Scientist: The target is a PaaD-like protein (DUF59) from Acidobacteriaceae, involved in Fe-S cluster assembly, and the binder is an antibody Fv.

Target: MPLTEAEIRDALRDVYDPELPVNIVDLGLVYKVDLAADPDAPGLVPKQKVIIDLTLTTPGCPSHAQITEQIRNRLAGLQEVSTTEVNLVWEPKWSPARISLEAQQKLGIA

Starting binder: VH: QITLKESGPTLVKPTQTLTLTCTFSGFSLSSSGDGISWIRQPPGKALEWLASIYYDDTEVNNPSLKSRLTVTKDTSKNQVVLTMTNMDPVDTATYYCARAKIILGILGVFLIWGQGTLVTVSS VL: DIQMTQSPSSLSTSVGDRVTITCRASQDLAFAVAWYQQKPGKAPKLLIYARNKLQSGVASRFSGSGSGTDFTFTISSLQPEDVATYFCQQPVGLDITFGQGTKLEIK

Predicted complex (target, then binder):
């Protein structure tokens, strides 16, 4: 019944970078997913607060607000999610080595 | 058809502030990922990136020079201005502006460069 | 800062020869390297991005390869107009750095 980190990451594979045909999970932008019970949330289904540590390929990336909004919108579609907090983090520094092999192949790199 | 041209003083005294203008044509800074970057090259030495400004006013500066640099843009004039404070003889270099692009959403490259302007810092 | 170290620092060879220039990064770049040509007295020109992608209008004799921290730039058959200094660049993020350059001359 409660959502797992893996289920949240699977949902986030529907969130794409505005410039790339690659989701934010395969780009390696999702550093951390935390789940916490939210007993104050209304409704019949038990709710969880989701906390995402998100990085970007460039500090001050112009699309970070767009990505953050897409994350919130995607997770708001899950009945078990009450709120989503997105934290921008810069450590460890993002590296292209975090891009999955599948994503590199879609980009025509590997 | 895309051009960039650097303008400003060619001689600056130590401690003075350098102001350079990049005037560009053939594109606008209205497309996602488009930017203008400043890069310098001391005579006979490697290229050094200074700063970039993107279509959405995002400014990024070389960390080692950050306190000395300001970049602003005037979209109506297709101009970007670099200001660099407290000039020193070691800052003598050819200064270039370049069309920057974030290719594949992750790769910041410099597509088209201006001809450059030599700035000499000397007493 | 990611440091980019090129070798050799200079190279003199003959028209028609294969030229190889290497660039080593201080951190794993996977594929994220770009290469520039700078002819004497001129501004740099982008040749290659993402390790092996040729920029539009660039001759097919130029190529790139490598992975991780070690990258190679190749001219398959040197032409007289290829006399220049060549630079690698790590283009990831906004912490941009260049190699120190390789000066290429013709004997």
């Amino acid at each position: 019944m409660p959502l797992t980190e893996a289920e949240i990451r699977d949902a986030l594979r529907d969130v794409y970078d505005p410039e790339l045909p690659v989701n934010i999970v395969d780009l390696g932008l999702v550093y951390k997913v935390d789940l916490a019970a939210d007993p104050d949330a209304p409704g019949l289904v038990p709710k969880q607060k989701v906390i995402i540590d998100l990085t970007l390929t460039t500090p001050g990336c112009p699309s970070h607000a767009q990505i953050t909004e897409q994350i919130r919108n995607r997770l708001a579609g899950l009945q078990e999610v009450s709120t989503t907090e997105v934290n921008l983090v810069w450590e460890p520094k993002w590296s292209p080595a975090r891009i999955s092999l599948e994503a590199q192949q879609k980009l025509g790199i590997a | 058809q895309i051009t960039l041209k650097e303008s400003g003083p060619t001689l600056v005294k130590p401690t003075q502030t350098l102001t350079l203008t990049c005037t560009f044509s053939g594109f606008s800074l209205s497309s996602s990922g488009d930017g203008i970057s400043w890069i310098r090259q001391p005579p006979g030495k490697a290229l050094e990136w200074l700063a970039s400004i993107y279509y959405d006013d995002t400014e990024v500066n070389n960390p080692s020079l950050k306190s000395r640099l300001t970049v602003t843009k005037d979209t109506s004039k297709n101009q970007v201005v670099l200001t660099m404070t407290n000039m020193d003889p070691v800052d003598t270099a050819t200064y270039y502006c370049a069309r920057a692009k974030i290719i594949l959403g992750i790769l910041g490259v410099f597509l088209i460069w201006g001809q450059g302007t030599l700035v000499t810092v000397s007493s | 800062d990611i440091q980019m170290t090129q070798s050799p620092s200079s190279l003199s060879t003959s028209v028609g020869d294969r030229v190889t220039i290497t660039c080593r990064a201080s951190q794993d770049l996977a594929f994220a390297v770009a290469w520039y040509q700078q002819k004497p007295g001129k501004a740099p020109k982008l040749l290659i991005y993402a390790r092996n992608k040729l920029q539009s209008g660039v001759a097919s004799r130029f190529s790139g390869s490598g992975s991780g921290t070690d990258f190679t730039f190749t001219i398959s058959s040197l032409q007289p107009e290829d006399v220049a200094t060549y630079f690698c660049q790590q283009p990831v993020g906004l912490d941009i750095t260049f190699g120190q350059g390789t000066k290429l001359e013709i004997k």

What is the site like?

Colleague: It is mostly loops, including Glu19, Thr57 to Gly60, Lys93, Trp94, Ile99 and Ile109, with Pro96 and Ala97 in a helix. Binder residues carry H: or L: for heavy or light chain, target residues have no prefix, and numbering is sequential along each chain. All structures and outcomes here are computed, with no measurements behind them. Each round is compared with the best design so far, the reference.

Scientist: What does H:I106F do?

Colleague: It is computed to be favorable and becomes the reference. In CDR-H3, H:Ile106 rests against Thr57 and Trp94, while the phenylalanine settles against Trp94. An aromatic ring plausibly suits that broad tryptophan surface better.

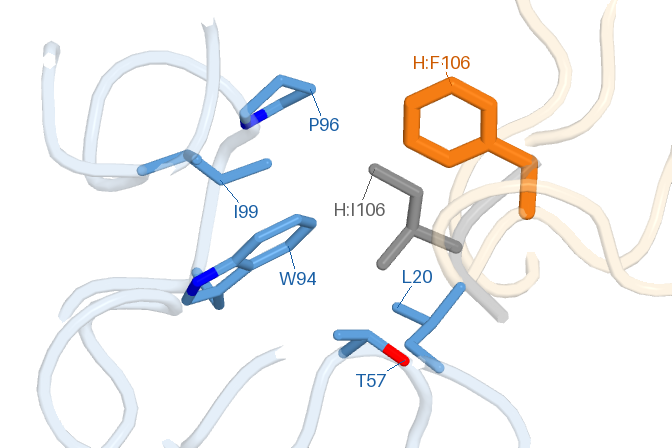
H:I106F near Thr57, Trp94 and Pro96, with the old side chain gray, the new one orange and target residues blue. The close-ups each come from a single predicted structure, whose polar contacts are dashed; the discussion ignores those that don't recur across predictions.

Scientist: And next door, H:G105P?

Colleague: The prediction is about level, so glycine stays. Its backbone hydrogen bond to Thr57 gives way to proline packing against Glu19 and Leu20, and L:Asp28 picks up Ala97. The gains and the loss may cancel.

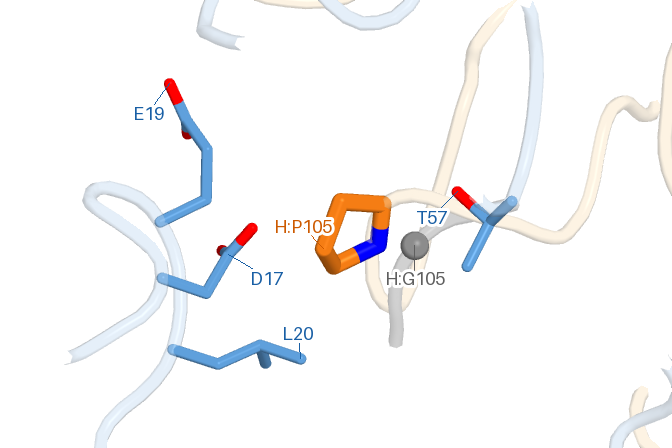
H:G105P with Glu19, Leu20 and Thr57.

Scientist: How does L:V92H fare?

Colleague: It comes out far behind in the prediction. L:Val92, in CDR-L3, lies against Trp94 and Pro96, and with histidine the binder cannot be placed reliably. A larger, polar ring may fit poorly there.

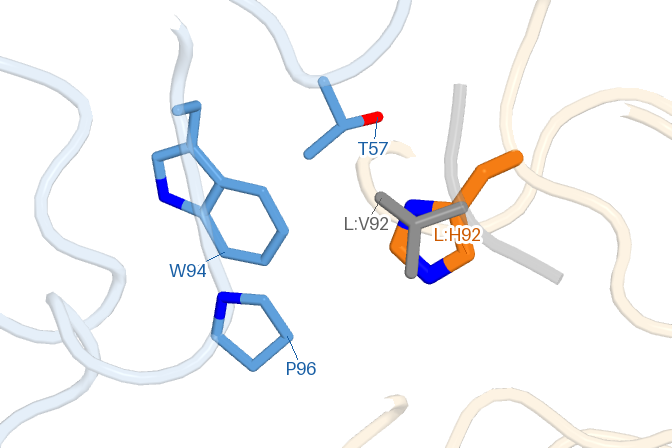
L:V92H with Thr57, Trp94 and Pro96.

Scientist: What about H:G33K, H:D56M and H:F106E together?

Colleague: The set is computed to be unfavorable. In the reference, H:Gly33 grazes Glu19, H:Asp56 meets Pro62, and H:Phe106 leans on Trp94. The variant has no dependable pose. Putting a charge against tryptophan could be costly, but no single edit can be blamed.

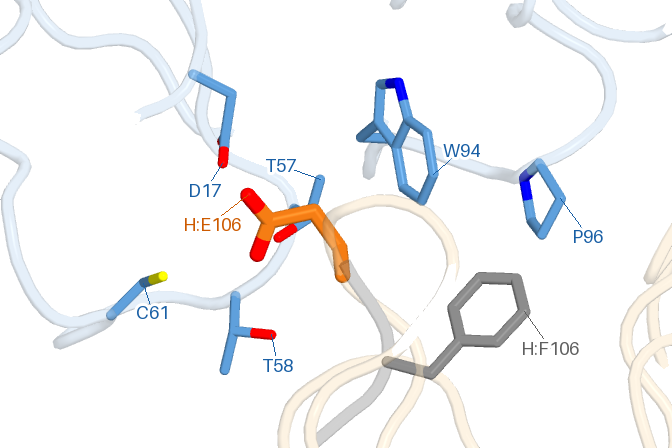
H:F106E, with the variant laid onto the earlier design's pose, near Thr57, Trp94 and Pro96.

Scientist: What happens with L:G93Q?

Colleague: It comes out ahead in the prediction and is kept. The CDR-L3 glycine only brushes Thr57 and Thr58. Glutamine hydrogen-bonds to the Leu56 backbone and lies against Pro59, Lys93 and Trp94, apparently filling space that glycine leaves empty.

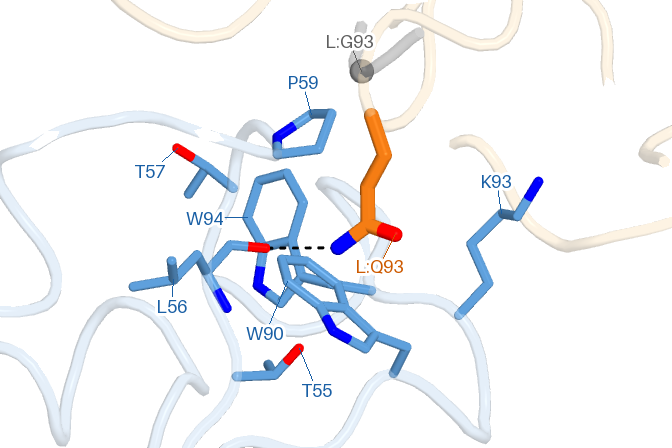
L:G93Q with Leu56, Pro59, Lys93 and Trp94.

Scientist: And H:F106I, restoring the starting residue?

Colleague: That is computed to be strongly unfavorable. H:Phe106 now touches Leu20, Thr57, Trp94, Pro96 and Ile99, whereas isoleucine yields no trustworthy placement. The starting design does accommodate isoleucine, so the interface seems to have grown more dependent on the ring.

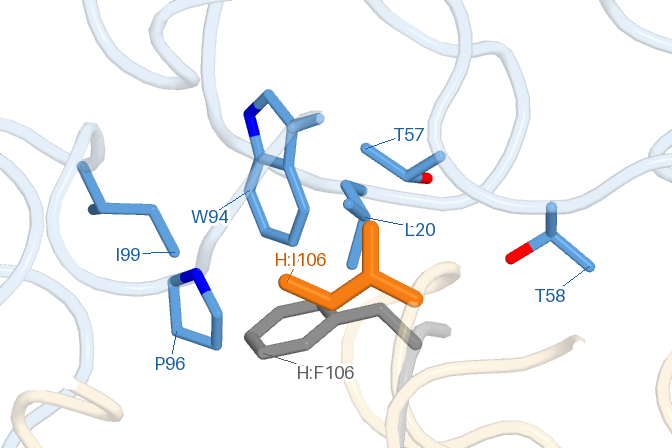
H:F106I with Leu20, Thr57, Trp94, Pro96 and Ile99.

Scientist: What does L:Q93D give?

Colleague: It falls behind in the prediction. Aspartate forms a salt bridge with the target's Lys93, but L:Asp95 loses its own bridge to that lysine. Glutamine's packing and its bond to Leu56 also go, so the edit seems to give up useful contacts merely to move a charge pair.

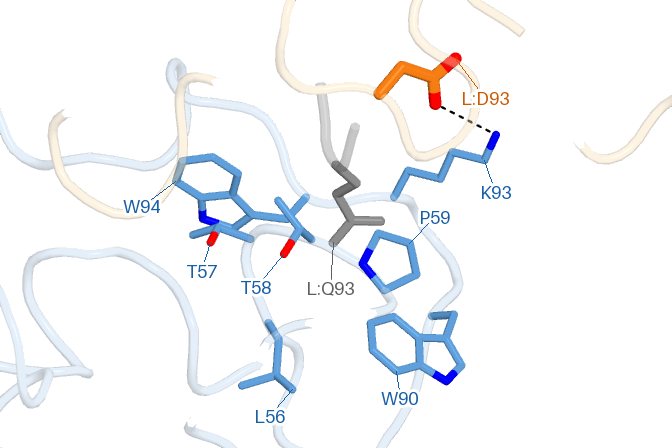
L:Q93D with Leu56, Pro59, Lys93 and Trp94.

Scientist: How about H:I102L, L:V92A and L:Q93H combined?

Colleague: Together they are computed to be unfavorable. H:Ile102 has no stable contact, and leucine just skims Thr58. L:Ala92 meets Pro96 where valine meets Lys93, and L:His93 trades glutamine's contacts for Ser95. Elsewhere, H:Leu104 gains Leu20, and L:Asp28 loses its backbone hydrogen bond to Ser95. Losing glutamine may be the cost, though this round does not isolate it.

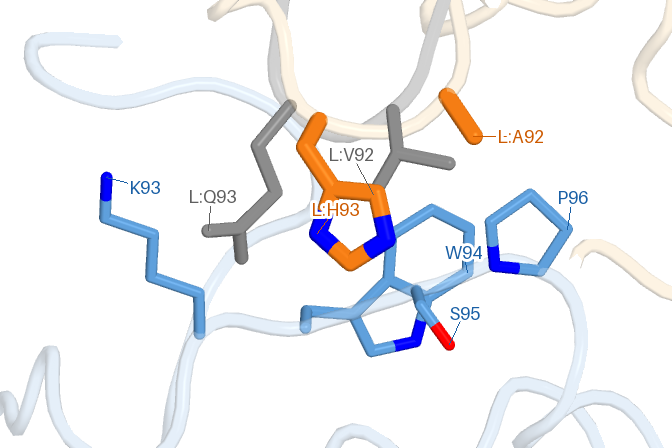
L:Q93H and L:V92A, with the old binder laid onto the new pose, near Lys93, Ser95 and Pro96.

Scientist: And H:S32K, H:I102L and L:V92A combined?

Colleague: This set comes out ahead in the prediction, and all three carry forward. In CDR-H1, H:Ser32 hardly reaches Glu19, while the longer, positive lysine packs against it and forms a salt bridge. H:Leu102 again skims Thr58, and L:Ala92 again exchanges Lys93 for Pro96. The gain comes despite losing the hydrogen bonds from L:Asp28 to Ser95 and L:Gln93 to Leu56, plus L:Ala30's contact with Pro96. The new charge pair may help, but the credit belongs to the set.

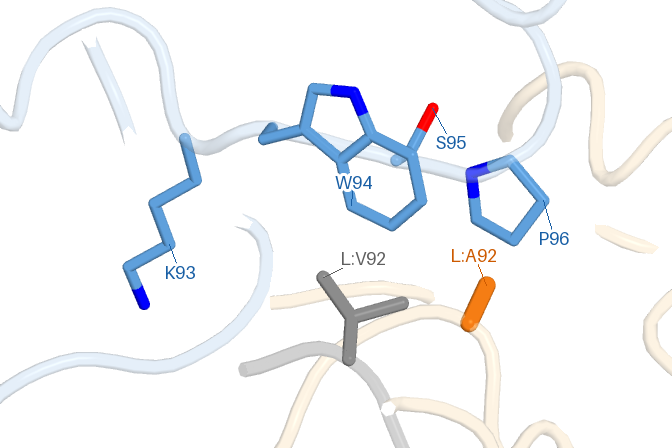
L:V92A with Lys93, Trp94, Ser95 and Pro96.

Scientist: What is the effect of L:D95F?

Colleague: It is computed to be unfavorable. Phenylalanine still touches Lys93, but it cannot make aspartate's salt bridge. Pairing with the lysine's charge appears to be worth more than covering its side chain.

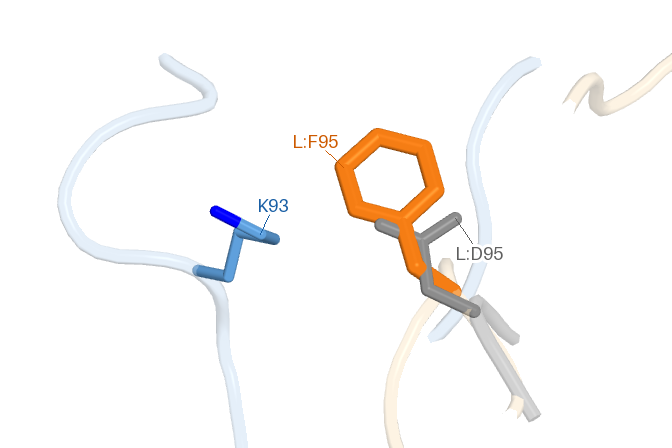
L:D95F beside Lys93.

Scientist: What about L:P91S?

Colleague: The edit is computed to be favorable and joins the reference. Neither proline nor serine keeps a consistent contact with the target from this CDR-L3 position, so the contacts do not explain the gain.

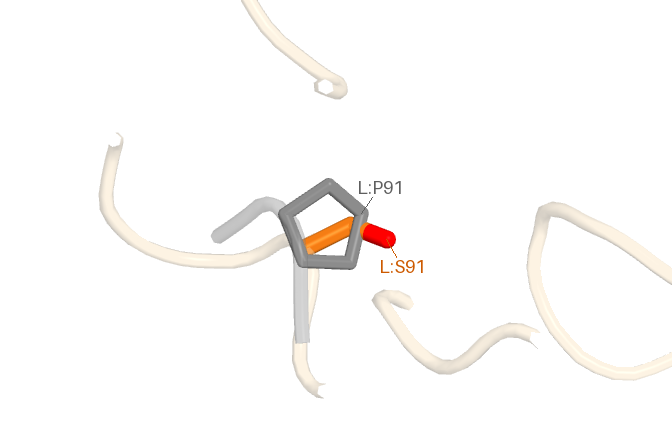
L:P91S, with no target residue close enough to be drawn.

Scientist: How does H:T58V compare?

Colleague: It is computed to be roughly neutral and is not kept. In CDR-H2, threonine sits against Gly60, while the similarly sized valine only grazes Pro59 and Gly60. The hydroxyl seems to matter little.

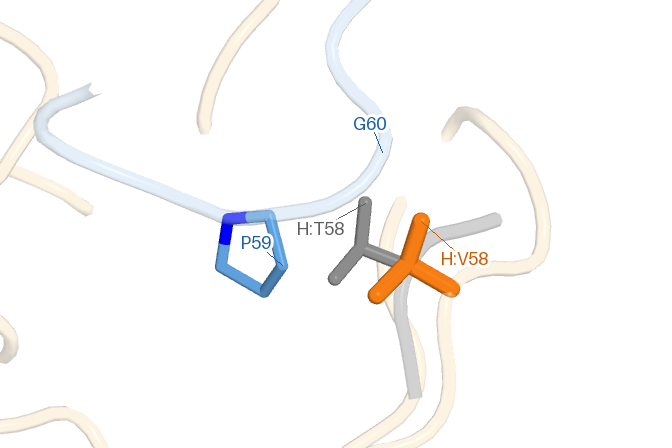
H:T58V with Pro59 and Gly60.

Scientist: And H:F106M?

Colleague: In the prediction it comes out far behind. Methionine keeps Trp94 and Ile99 but loses Thr57 and Pro96, and a hydrogen bond gained between L:Arg51 and the Ile109 backbone does not compensate. Hydrophobicity alone seems insufficient without the ring's breadth and rigidity.

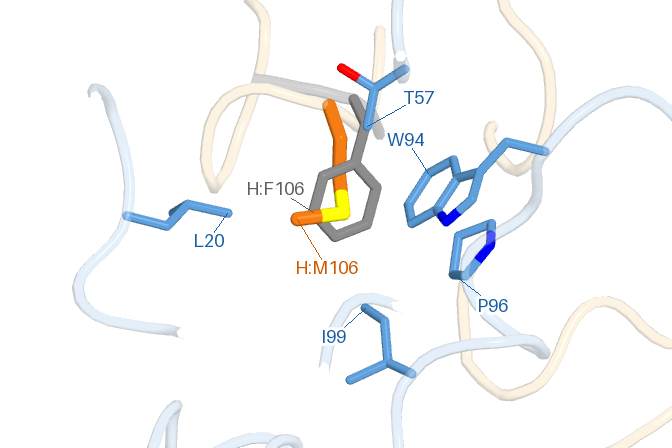
H:F106M with Thr57, Trp94, Pro96 and Ile99.

Scientist: What does the reversal L:A92V do?

Colleague: It comes out behind in the prediction. Alanine rests on Pro96, whereas valine lies against Lys93 and Ser95. This isolates one edit from the earlier set and favors alanine in the present reference, perhaps because a lone methyl fits closely against the proline ring.

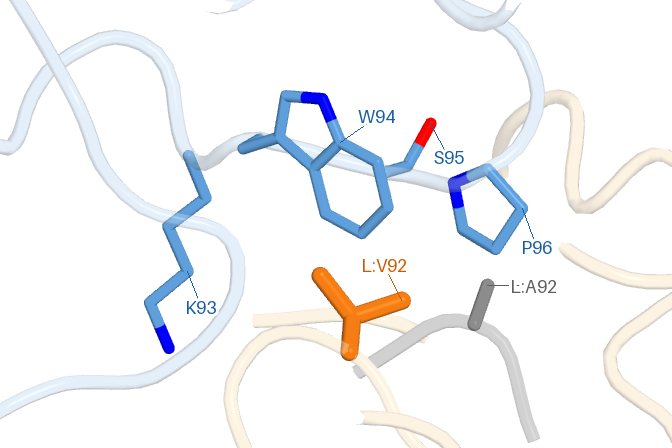
L:A92V with Lys93, Ser95 and Pro96.

Scientist: And L:A92H at the same position?

Colleague: That is computed to be unfavorable too. Histidine keeps Pro96 and adds both packing and a hydrogen bond with Ser95, so the contacts alone do not explain the result. Taken with the other variants here, it suggests that bulk carries a cost.

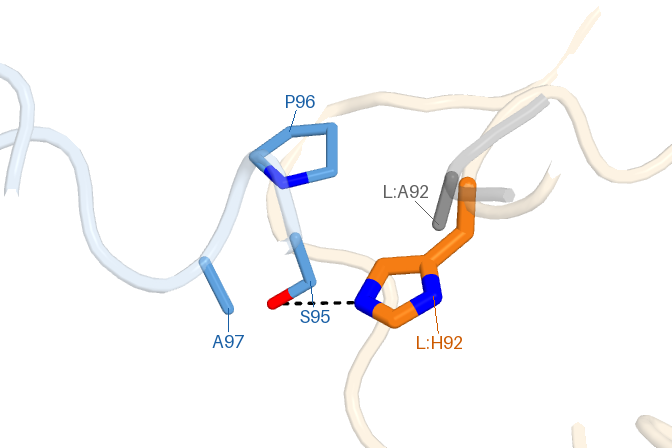
L:A92H with Ser95, Pro96 and Ala97.

Scientist: What comes of L:L29I?

Colleague: The prediction is essentially unchanged, and leucine stays. It only brushes Pro96 from CDR-L1, and isoleucine makes no lasting contact, so little seems to be at stake.

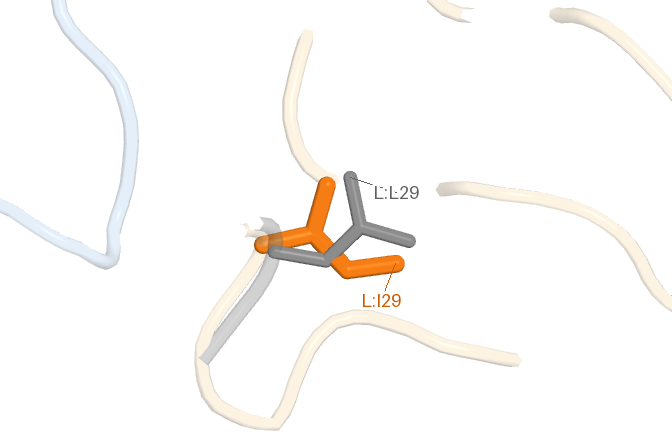
L:L29I, with no target residue near enough to show.

Scientist: How does H:D56A fare?

Colleague: It comes out about even in the prediction, so the reference stands. Aspartate's faint contact with Gly60 and Pro62 disappears with alanine. Elsewhere, L:Arg51 gains a hydrogen bond to the Ile109 backbone, and L:Gln93 loses its packing against Lys93. This CDR-H2 position looks peripheral.

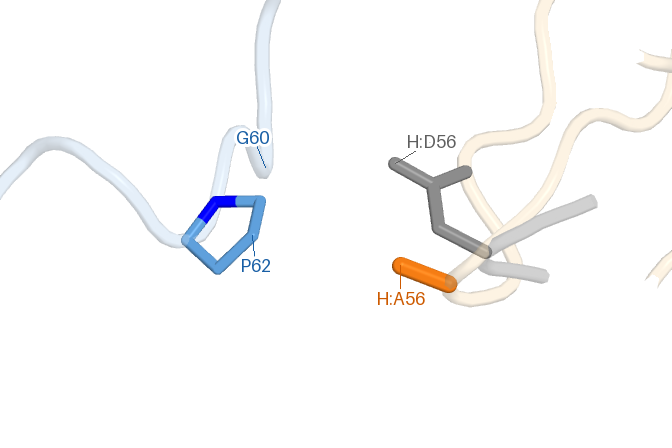
H:D56A with Gly60 and Pro62.

Scientist: Which design is best overall?

Colleague: The one carrying H:S32K, H:I102L, H:I106F, L:P91S, L:V92A and L:G93Q. It comes out far ahead of the start in the prediction, with moderate confidence in its modelled interface.

Its sequence: VH: QITLKESGPTLVKPTQTLTLTCTFSGFSLSSKGDGISWIRQPPGKALEWLASIYYDDTEVNNPSLKSRLTVTKDTSKNQVVLTMTNMDPVDTATYYCARAKLILGFLGVFLIWGQGTLVTVSS VL: DIQMTQSPSSLSTSVGDRVTITCRASQDLAFAVAWYQQKPGKAPKLLIYARNKLQSGVASRFSGSGSGTDFTFTISSLQPEDVATYFCQQSAQLDITFGQGTKLEIK

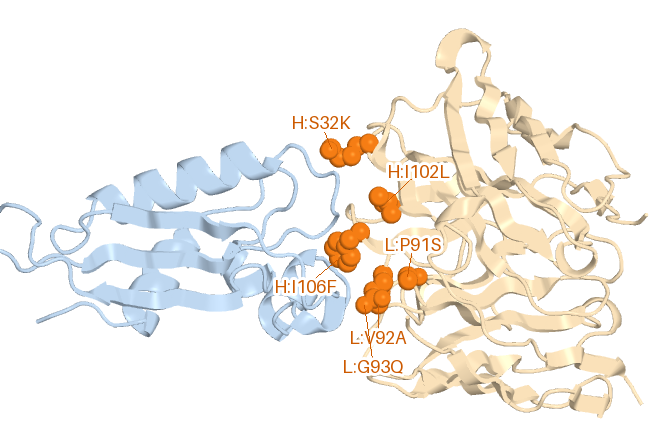
The whole final complex, with the target pale blue, the binder pale orange and side chains that differ from the start as orange spheres.

Scientist: So what does this target want from a binder?

Colleague: The predictions favor covering the hydrophobic surface around Trp94, Pro96 and Ile99, with an aromatic ring at H:Phe106 and a small side chain at L:Ala92. L:Phe31 and H:Leu104 extend that cover to Ile109, though neither is varied. Long, neutral L:Gln93 is preferred over glycine or aspartate, and L:Ser91 over proline, for reasons the contacts leave open.

They also favor complementary charges: L:Asp95 against Lys93 and, less certainly because it is never tried alone, H:Lys32 against Glu19. They argue against replacing H:Phe106 with isoleucine or methionine, enlarging L:Ala92, swapping L:Asp95 for an aromatic ring, or replacing L:Gln93 with an acid that competes for the same lysine.